Designing a nanobody against a Nocardioides PqqD family protein

The site on this PqqD family protein from Nocardioides mixes two kinds of chemistry. Its helices and loops place leucine, valine and alanine side chains beside aspartates and glutamates, so a binder has to cover nonpolar surface without paying too much for taking water away from nearby charges. All structures and binding effects described here come from computation, not experiment.

The target sequence is: MTTYAIADDIAWVSREELDAGGLPVAYVAPLPHGPAVVLEGSACLVWLLVAQGGTLEEIVEEAAELAGLAPSEVAADVEVLLTDLVAMGVVRTQ

The starting nanobody (VHH) sequence is: QVQLVESGGGLVQVGGSLRLSCVVSGSTYLLYDMGWYRQAPGKRREMVADINFAGITNYAGSVKGRFTISRDNAKKTSYLQMNNVKPEDTGVYYCRLLRLKTYWGQGTQVTVSS

Predicted complex (target, then binder):
């Protein structure tokens, strides 16, 4: 089965502290010289699910649970977002 | 093409209530944040409220306790319930959608009169 994970040579940090206010955010940078990408809010949440690693189905199930929806209602959206992150070079398939 | 259609703006008396709506069209995806920003004449556009796809909210201090953001994922709609409005709440309210980039609505005018 295809799994998704953070790509090789990516430095990243996330900030999820509610005390700081604002949306959760992940700062993601390909090393050594990639332009940094900022993933705010919902994009940060999906990034964190990918950071655990998993199949499309596993990521869809977790995203659906967070959204309070059935997996079938978010599956296409998760796949498109993962495809975009792969195209940006920050997520890889394995 | 993603489009955001705001509605519900208008004239409201001080202390009154108004509900703004923003419908996402052109895309059916849900893994995004929605939010409301406002701009008074001569001022910068400022954040009012945000809500992520999981329902977690964030509010500007000036509206906390008076405004409530919510979303209906089935209708792809965000709501801003404005209660106990003040003259300072007058401005153009913009719907924001954040996915990997930001999309803005055309704005809807809210005018608070005494």
């Amino acid at each position: 089965m295809t799994t998704y994970a953070i790509a090789d040579d990516i430095a990243w940090v996330s900030r999820e502290e509610l005390d700081a206010g604002g949306l959760p955010v992940a700062y993601v940078a390909p090393l050594p010289h990639g332009p940094a990408v900022v993933l705010e809010g919902s994009a940060c949440l999906v990034w964190l699910l990918v950071a655990q690693g998993g199949t499309l189905e596993e990521i869809v199930e977790e995203a659906a649970e967070l959204a309070g929806l059935a997996p079938s209602e978010v599956a296409a959206d998760v796949e498109v977002l993962l495809t975009d992150l792969v195209a940006m070079g920050v997520v890889r398939t394995q | 093409q993603v489009q955001l259609v705001e509605s519900g703006g208008g004239l409201v008396q001080v202390g009154g209530s108004l509900r703004l709506s923003c419908v996402v069209s052109g895309s059916t995806y849900l893994l995004y944040d929605m939010g409301w920003y406002r701009q008074a004449p001569g001022k910068r556009r400022e954040m009012v409220a945000d809500i992520n796809f999981a329902g977690i909210t964030n509010y500007a201090g000036s509206v906390k306790g008076r405004f409530t953001i919510s979303r209906d994922n089935a209708k792809k709609t965000s709501y801003l319930q404005m209660n106990n409005v003040k003259p300072e709440d007058t401005g153009v309210y913009y719907c924001r959608l954040l996915r990997l980039k930001t999309y803005w609505g055309q704005g809807t005018q809210v005018t608070v009169s005494s």

Residues are numbered sequentially along each chain, not by an antibody scheme. Substitutions are always in the binder, and each round is built on and compared with the current lead, initially the starting design.

Round 1 changes Leu98 to Thr in CDR3, where the leucine rests against target Glu40. Predicted affinity falls. The variant has no reliably modelled pose, but a shorter, more polar side chain may cover the glutamate's carbon stem less well.

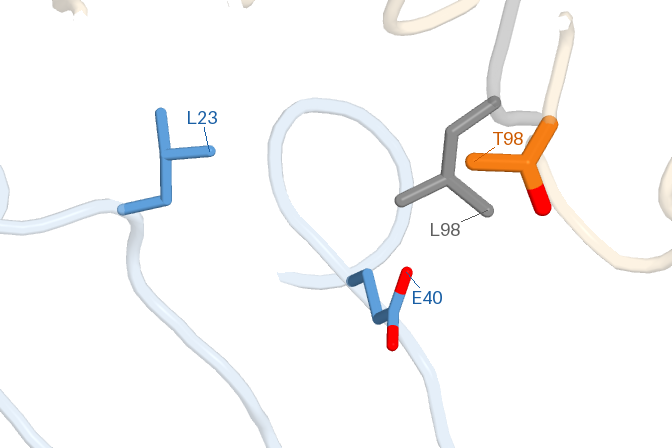
Leu98 to Thr is shown near target Leu23 and Glu40, with the old side chain gray, the new one orange and target residues blue. Dashes in these pictures mark polar contacts in a single prediction; the text goes by what most predictions agree on, which may be fewer bonds.

Round 2 tries Asp33 to Glu in CDR1. The aspartate lies against target Gly41 and Ser42, hydrogen bonding to the serine's backbone and side chain. Predicted binding is weaker. The new contacts are uncertain; since the charge is unchanged, the extra length may be what fits poorly.

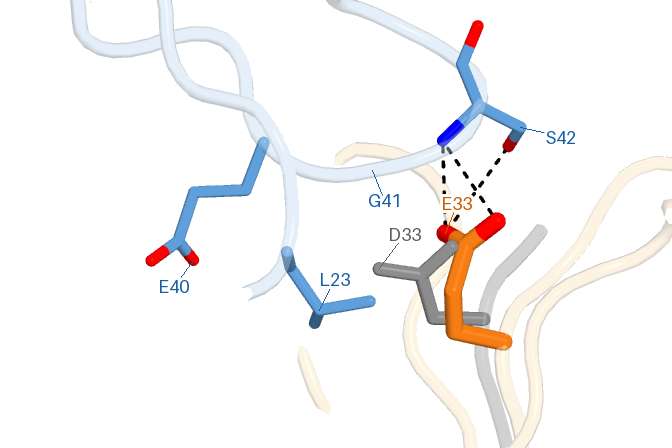
Asp33 to Glu is shown with target Glu40, Gly41 and Ser42.

Round 3 changes Leu100 to Tyr in CDR3, replacing a side chain that touches target Leu81 and Asp84. The predicted effect is negative, and the starting design remains the current lead. No dependable pose is available to explain the loss.

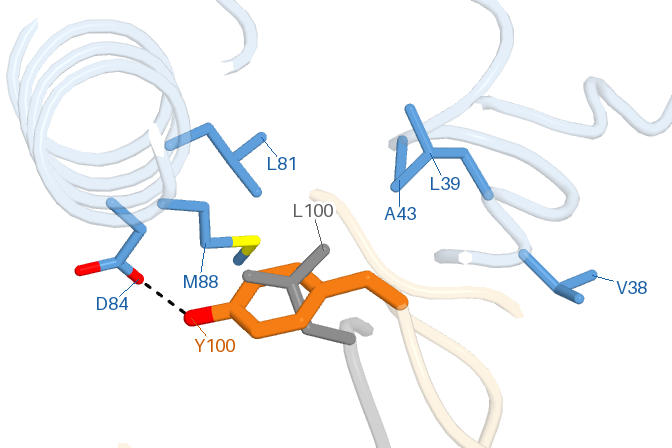
Leu100 to Tyr is shown with target Ala43, Leu81, Asp84 and Met88.

Round 4 changes Arg99 to Phe in CDR3, where the arginine forms a salt bridge with target Asp77. Predicted affinity rises sharply, making this the current lead. The ring lies against target Asp77 and Leu81. Binder Leu31 gains a backbone hydrogen bond to target Ser42, while binder Asp33 loses its bond to that serine's side chain. Covering nonpolar helix surface is probably worth more here than a salt bridge competing with water.

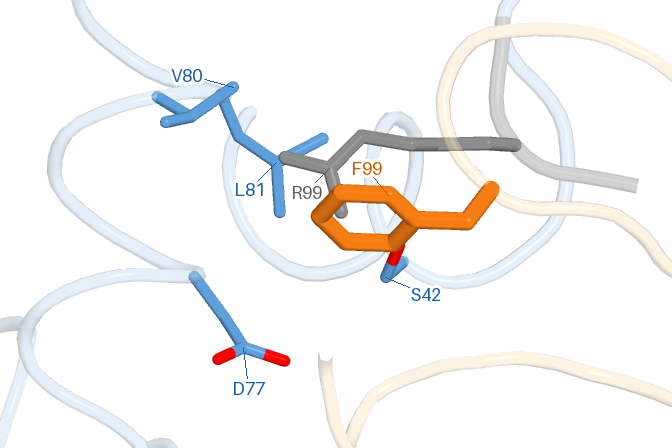
Arg99 to Phe is shown with target Asp77, Val80 and Leu81.

Round 5 combines Tyr29 to Phe in CDR1, Asn52 to Tyr and Phe53 to Tyr in CDR2, and Leu98 to Glu. On the target, Tyr29 touches Ala76, Asp77 and Val80; Asn52 meets Leu23; Phe53 covers Ser42, Leu45, Leu66 and Ala67; and Leu98 meets Glu40. Predicted binding is much weaker. The pose is unresolved, though repulsion between the new glutamate and target Glu40 could contribute.

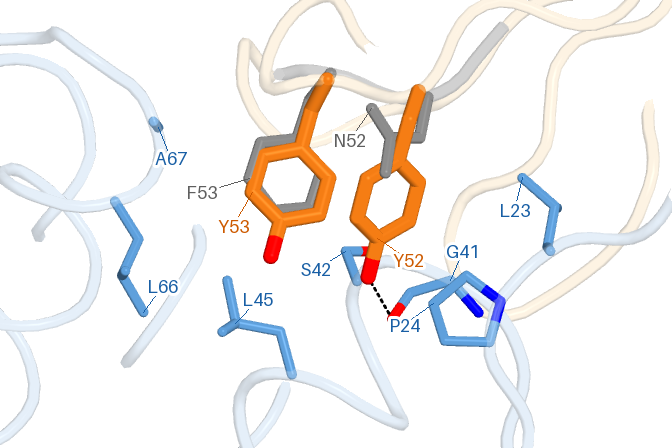
Phe53 to Tyr and Asn52 to Tyr are shown with target Leu23, Leu45, Leu66 and Ala67.

Round 6 makes Tyr29 to His, Ala54 to Val in CDR2, Leu98 to Tyr and Phe99 to Ser. Tyr29 and Phe99 sit on the target's Asp77 helix, Ala54 grazes target Leu66, and Leu98 meets target Glu40. The set is expected to reduce affinity greatly. Its contacts cannot be assigned, but serine would plausibly give up the coverage gained with Phe99.

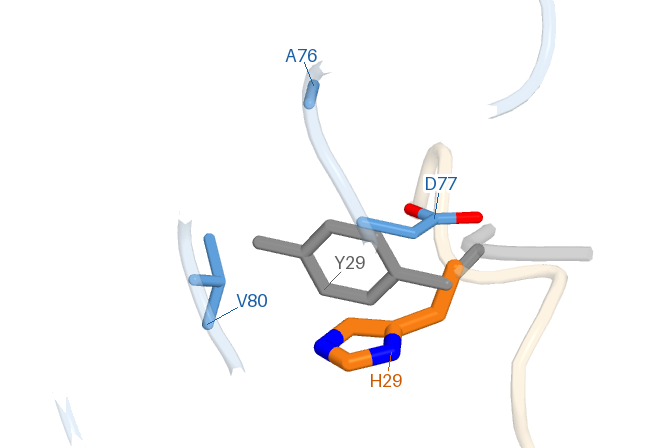
Tyr29 to His is shown with target Ala76, Asp77 and Val80.

Round 7 brings together Tyr29 to Phe, Leu30 to Asp, Phe99 to Arg and Lys101 to Asn. Tyr29 and Phe99 contact the same helix as before. Leu30 in CDR1 touches target Leu69 and hydrogen bonds through its backbone to target Asp77, while Lys101 in CDR3 has no steady partner. Predicted affinity falls steeply, and no clear pose emerges. Undoing round 4 probably hurts, as may adding a carboxylate beside an acidic helix.

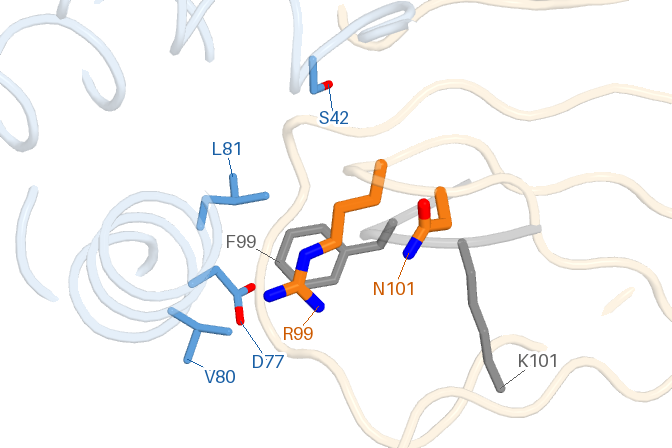
Phe99 to Arg and Lys101 to Asn are shown with target Asp77, Val80 and Leu81.

Round 8 tries Tyr29 to Ala, Leu30 to Val, Asp33 to Thr and Phe99 to Arg. Asp33 now only brushes target Leu23, Gly41 and Ser42, and the others all engage target Asp77. The predicted effect is strongly negative. There is no trustworthy pose, but removing aromatic rings from that helix is a likely cost.

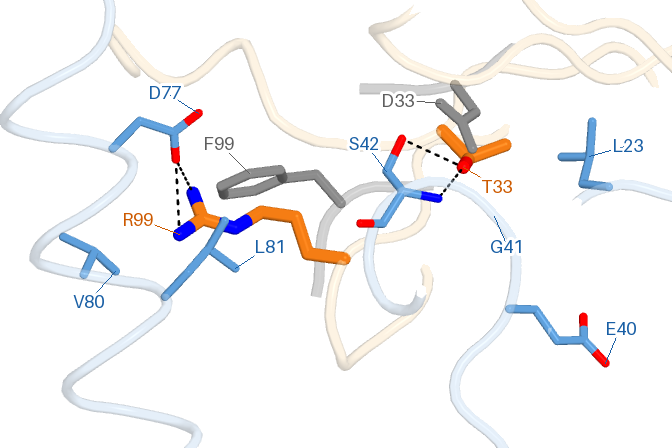
Phe99 to Arg and Asp33 to Thr are shown with target Gly41, Ser42, Asp77 and Leu81.

Round 9 changes Leu30 to Phe alone, at the contact with target Leu69. Predicted binding is stronger, and the substitution is carried forward. Phe30 keeps that contact and the backbone hydrogen bond to target Asp77, and also reaches target Glu73. CDR2 gains contacts with target Leu23, Leu45 and Leu66, although CDR3 loosens from target Glu40, losing the salt bridge made by binder Arg96. Broader nonpolar coverage seems to outweigh that loss.

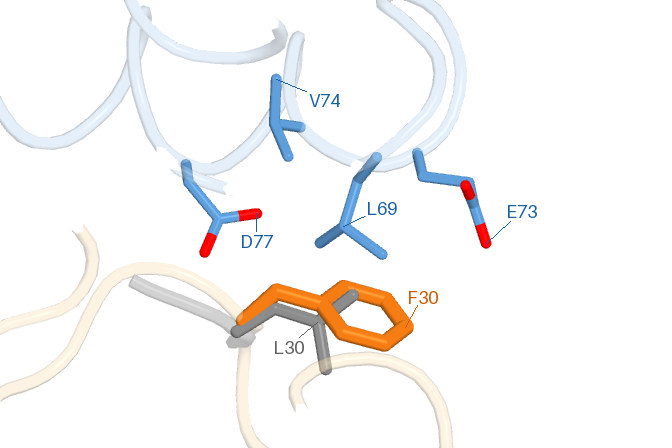
Leu30 to Phe is shown with target Leu69, Glu73, Val74 and Asp77.

Round 10 changes Phe53 to Val, where the ring covers target Ser42, Leu45, Leu66 and Ala67. Predicted affinity is essentially unchanged, so the current lead keeps Phe53. Valine reaches only target Ala67, while binder Leu98 regains target Glu40. The ring may contribute less than its spread of contacts suggests.

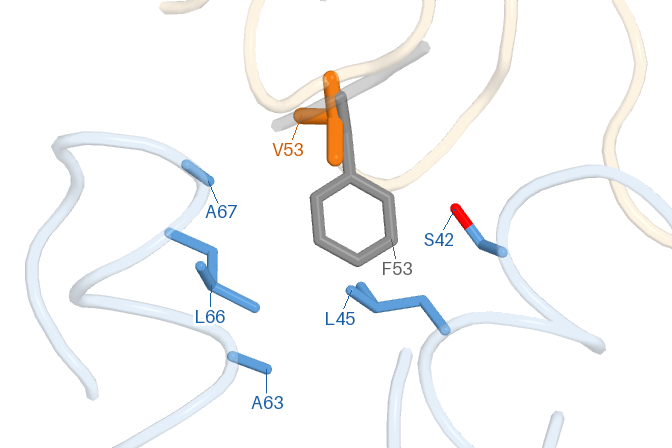
Phe53 to Val is shown with target Ser42, Leu45, Leu66 and Ala67.

Round 11 combines Phe30 to Tyr, Tyr32 to Gly and Asp33 to Gly in CDR1 with Asp50 to Lys in CDR2. On the target, Phe30 lies against Leu69 and Glu73, Tyr32 grazes Ser42, Asp33 meets Gly41, and Asp50 meets Leu23. Predicted binding is far weaker. The binding geometry is uncertain, but adjacent glycines could make CDR1 too flexible.

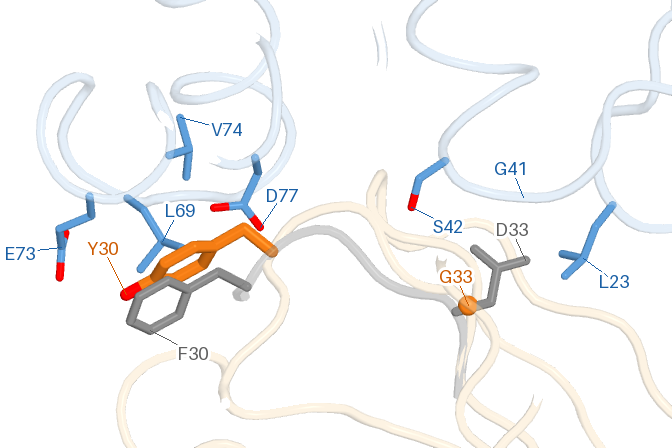
Phe30 to Tyr and Asp33 to Gly are overlaid on the earlier design's pose, near target Gly41, Ser42, Leu69 and Glu73.

Round 12 makes Ile51 to Thr and Asn58 to Ser in CDR2, with Leu98 to Phe and Lys101 to Tyr in CDR3. Ile51 skims target Leu23, Asn58 touches target Gly22 and Leu23, Leu98 only just reaches target Glu40 and Gly41, and Lys101 has no lasting contact. The combination is expected to enhance affinity and becomes the current lead. Phe98 settles against target Glu40 and Gly41, while contacts at the other positions stay as they were. Fuller coverage of that loop is a plausible reason, but no single substitution can be credited.

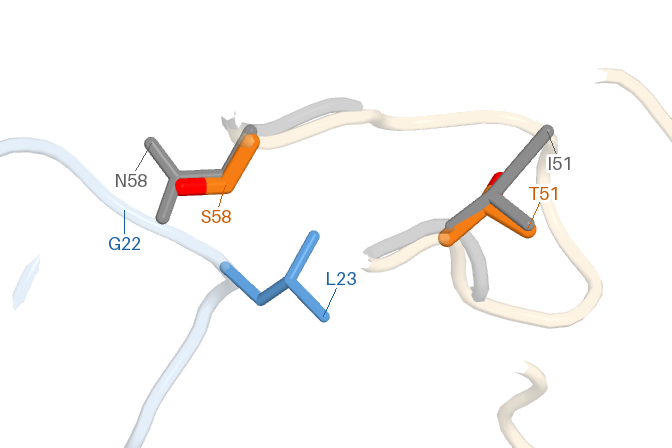
Asn58 to Ser and Ile51 to Thr are shown with target Gly22 and Leu23.

Round 13 changes Phe30 to Trp, enlarging the ring that rests on target Leu69 and Glu73. Predicted affinity falls sharply. Tryptophan keeps those contacts, extends onto target Val74 and Asp77, and hydrogen bonds to the backbone of target Glu73, while binder Phe98 loses target Gly41. These contacts do not explain so large a loss; the bulkier ring may introduce strain.

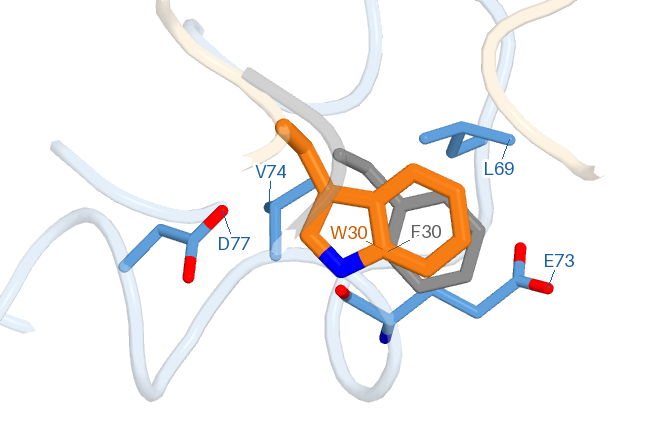
Phe30 to Trp is shown with target Leu69, Glu73, Val74 and Asp77.

Round 14 tries Leu31 to His in CDR1, Ala54 to Val, Phe98 to Lys and Phe99 to Arg. Leu31 touches target Val74 and Asp77, and its backbone hydrogen bonds to target Ser42 and Asp77. Ala54 meets target Leu66, Phe98 covers target Glu40 and Gly41, and Phe99 covers target Asp77, Val80 and Leu81. The predicted effect is strongly negative, with no well-defined pose. Positive charges near the target's acids apparently cannot make up for the nonpolar side chains removed.

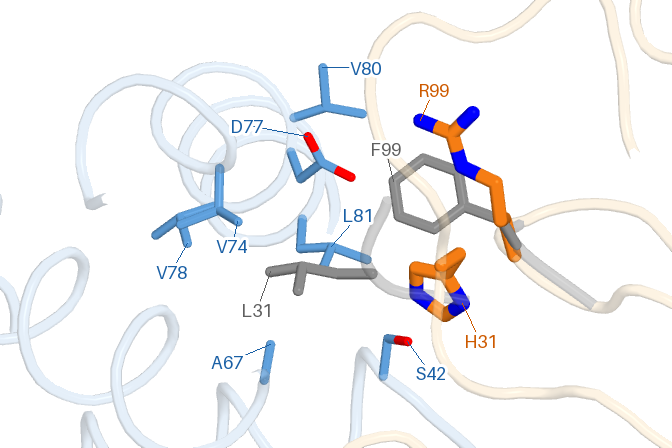
Leu31 to His and Phe99 to Arg are overlaid on the earlier design's pose, near target Ser42, Val74, Asp77 and Leu81.

Round 15 combines Tyr29 to Trp, Phe53 to Trp, Ile56 to Leu in CDR2, and Leu100 to Phe. On the target, Tyr29 touches Asp77 and Val80; Phe53 spans Ser42, Leu45, Ala63, Leu66 and Ala67; Ile56 meets Leu23 and Pro24; and Leu100 meets Asp84. Predicted binding is much weaker. Phe100 spreads onto target Ala43, Leu81, Leu85 and Met88, but Trp29 retains only target Asp77, Trp53 only target Leu45 and Ala67, and Leu56 scarcely reaches target Leu23. The larger rings may keep the rest of the interface from seating closely.

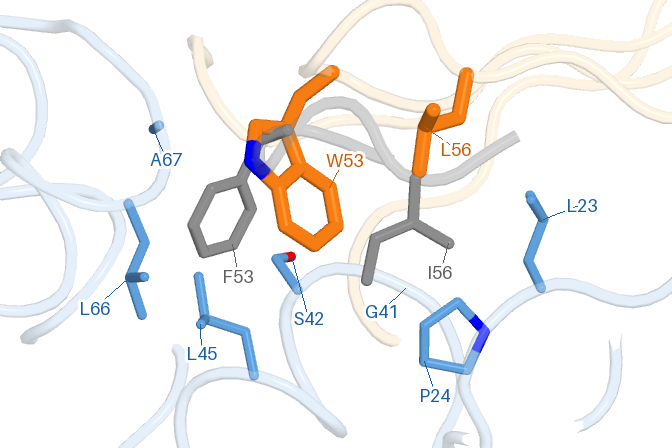
Phe53 to Trp and Ile56 to Leu are shown with target Leu23, Pro24, Leu45 and Ala67.

Round 16 makes Phe53 to Trp, Ala54 to Leu, Ser58 to Leu and Leu100 to Phe. Phe53 and Ala54 share the patch around target Leu66, Ser58 touches target Gly22 and Leu23, and Leu100 meets target Asp84. Together they are expected to reduce affinity greatly. The variant cannot be placed reliably, but every substitution adds bulk, so crowding is a reasonable guess.

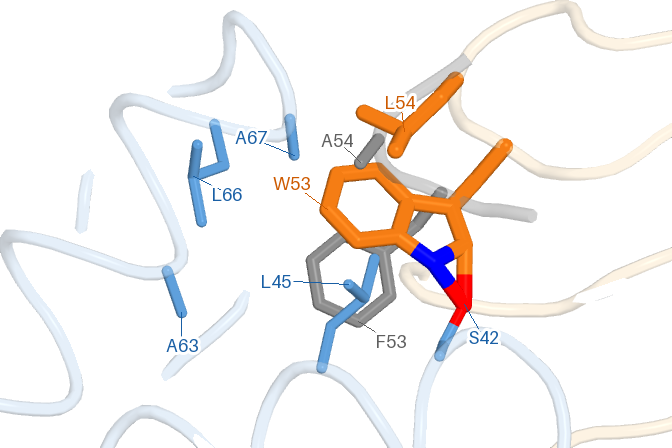
Phe53 to Trp and Ala54 to Leu are shown with target Leu45, Ala63, Leu66 and Ala67.

The best design overall comes from round 12 and carries Leu30 to Phe, Ile51 to Thr, Asn58 to Ser, Leu98 to Phe, Arg99 to Phe and Lys101 to Tyr. Its interface is modelled with confidence, and its predicted binding is far stronger than that of the starting design.

Its sequence is: QVQLVESGGGLVQVGGSLRLSCVVSGSTYFLYDMGWYRQAPGKRREMVADTNFAGITSYAGSVKGRFTISRDNAKKTSYLQMNNVKPEDTGVYYCRLFFLYTYWGQGTQVTVSS

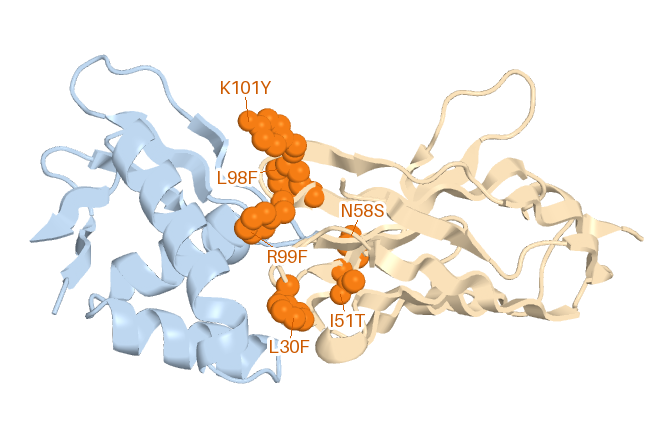
The final complex is shown with the target pale blue, the binder pale orange and the side chains that differ from the start as orange spheres.

Despite the target's acidic side chains, the predictions favor closely fitted nonpolar coverage. The clearest preferences are phenylalanine at binder position 99, over target Asp77, Val80 and Leu81, and at position 30, against target Leu69 and Glu73. The favored design also keeps backbone hydrogen bonds from binder positions 30 and 31 to target Asp77, with Tyr29, Leu31 and Leu100 along that helix. Phe98 appears to suit the target's Glu40 loop, though it is tested only in combination, and position 53 accepts either phenylalanine or valine.

In the binder, the predictions argue against arginine at 99, tryptophan at 30, glutamate at 33, threonine at 98 and tyrosine at 100. Combined substitutions suggest, less directly, avoiding adjacent glycines in CDR1 and several enlargements at once. What the predictions favor is a side chain of the right size, since added contacts alone do not ensure higher predicted affinity.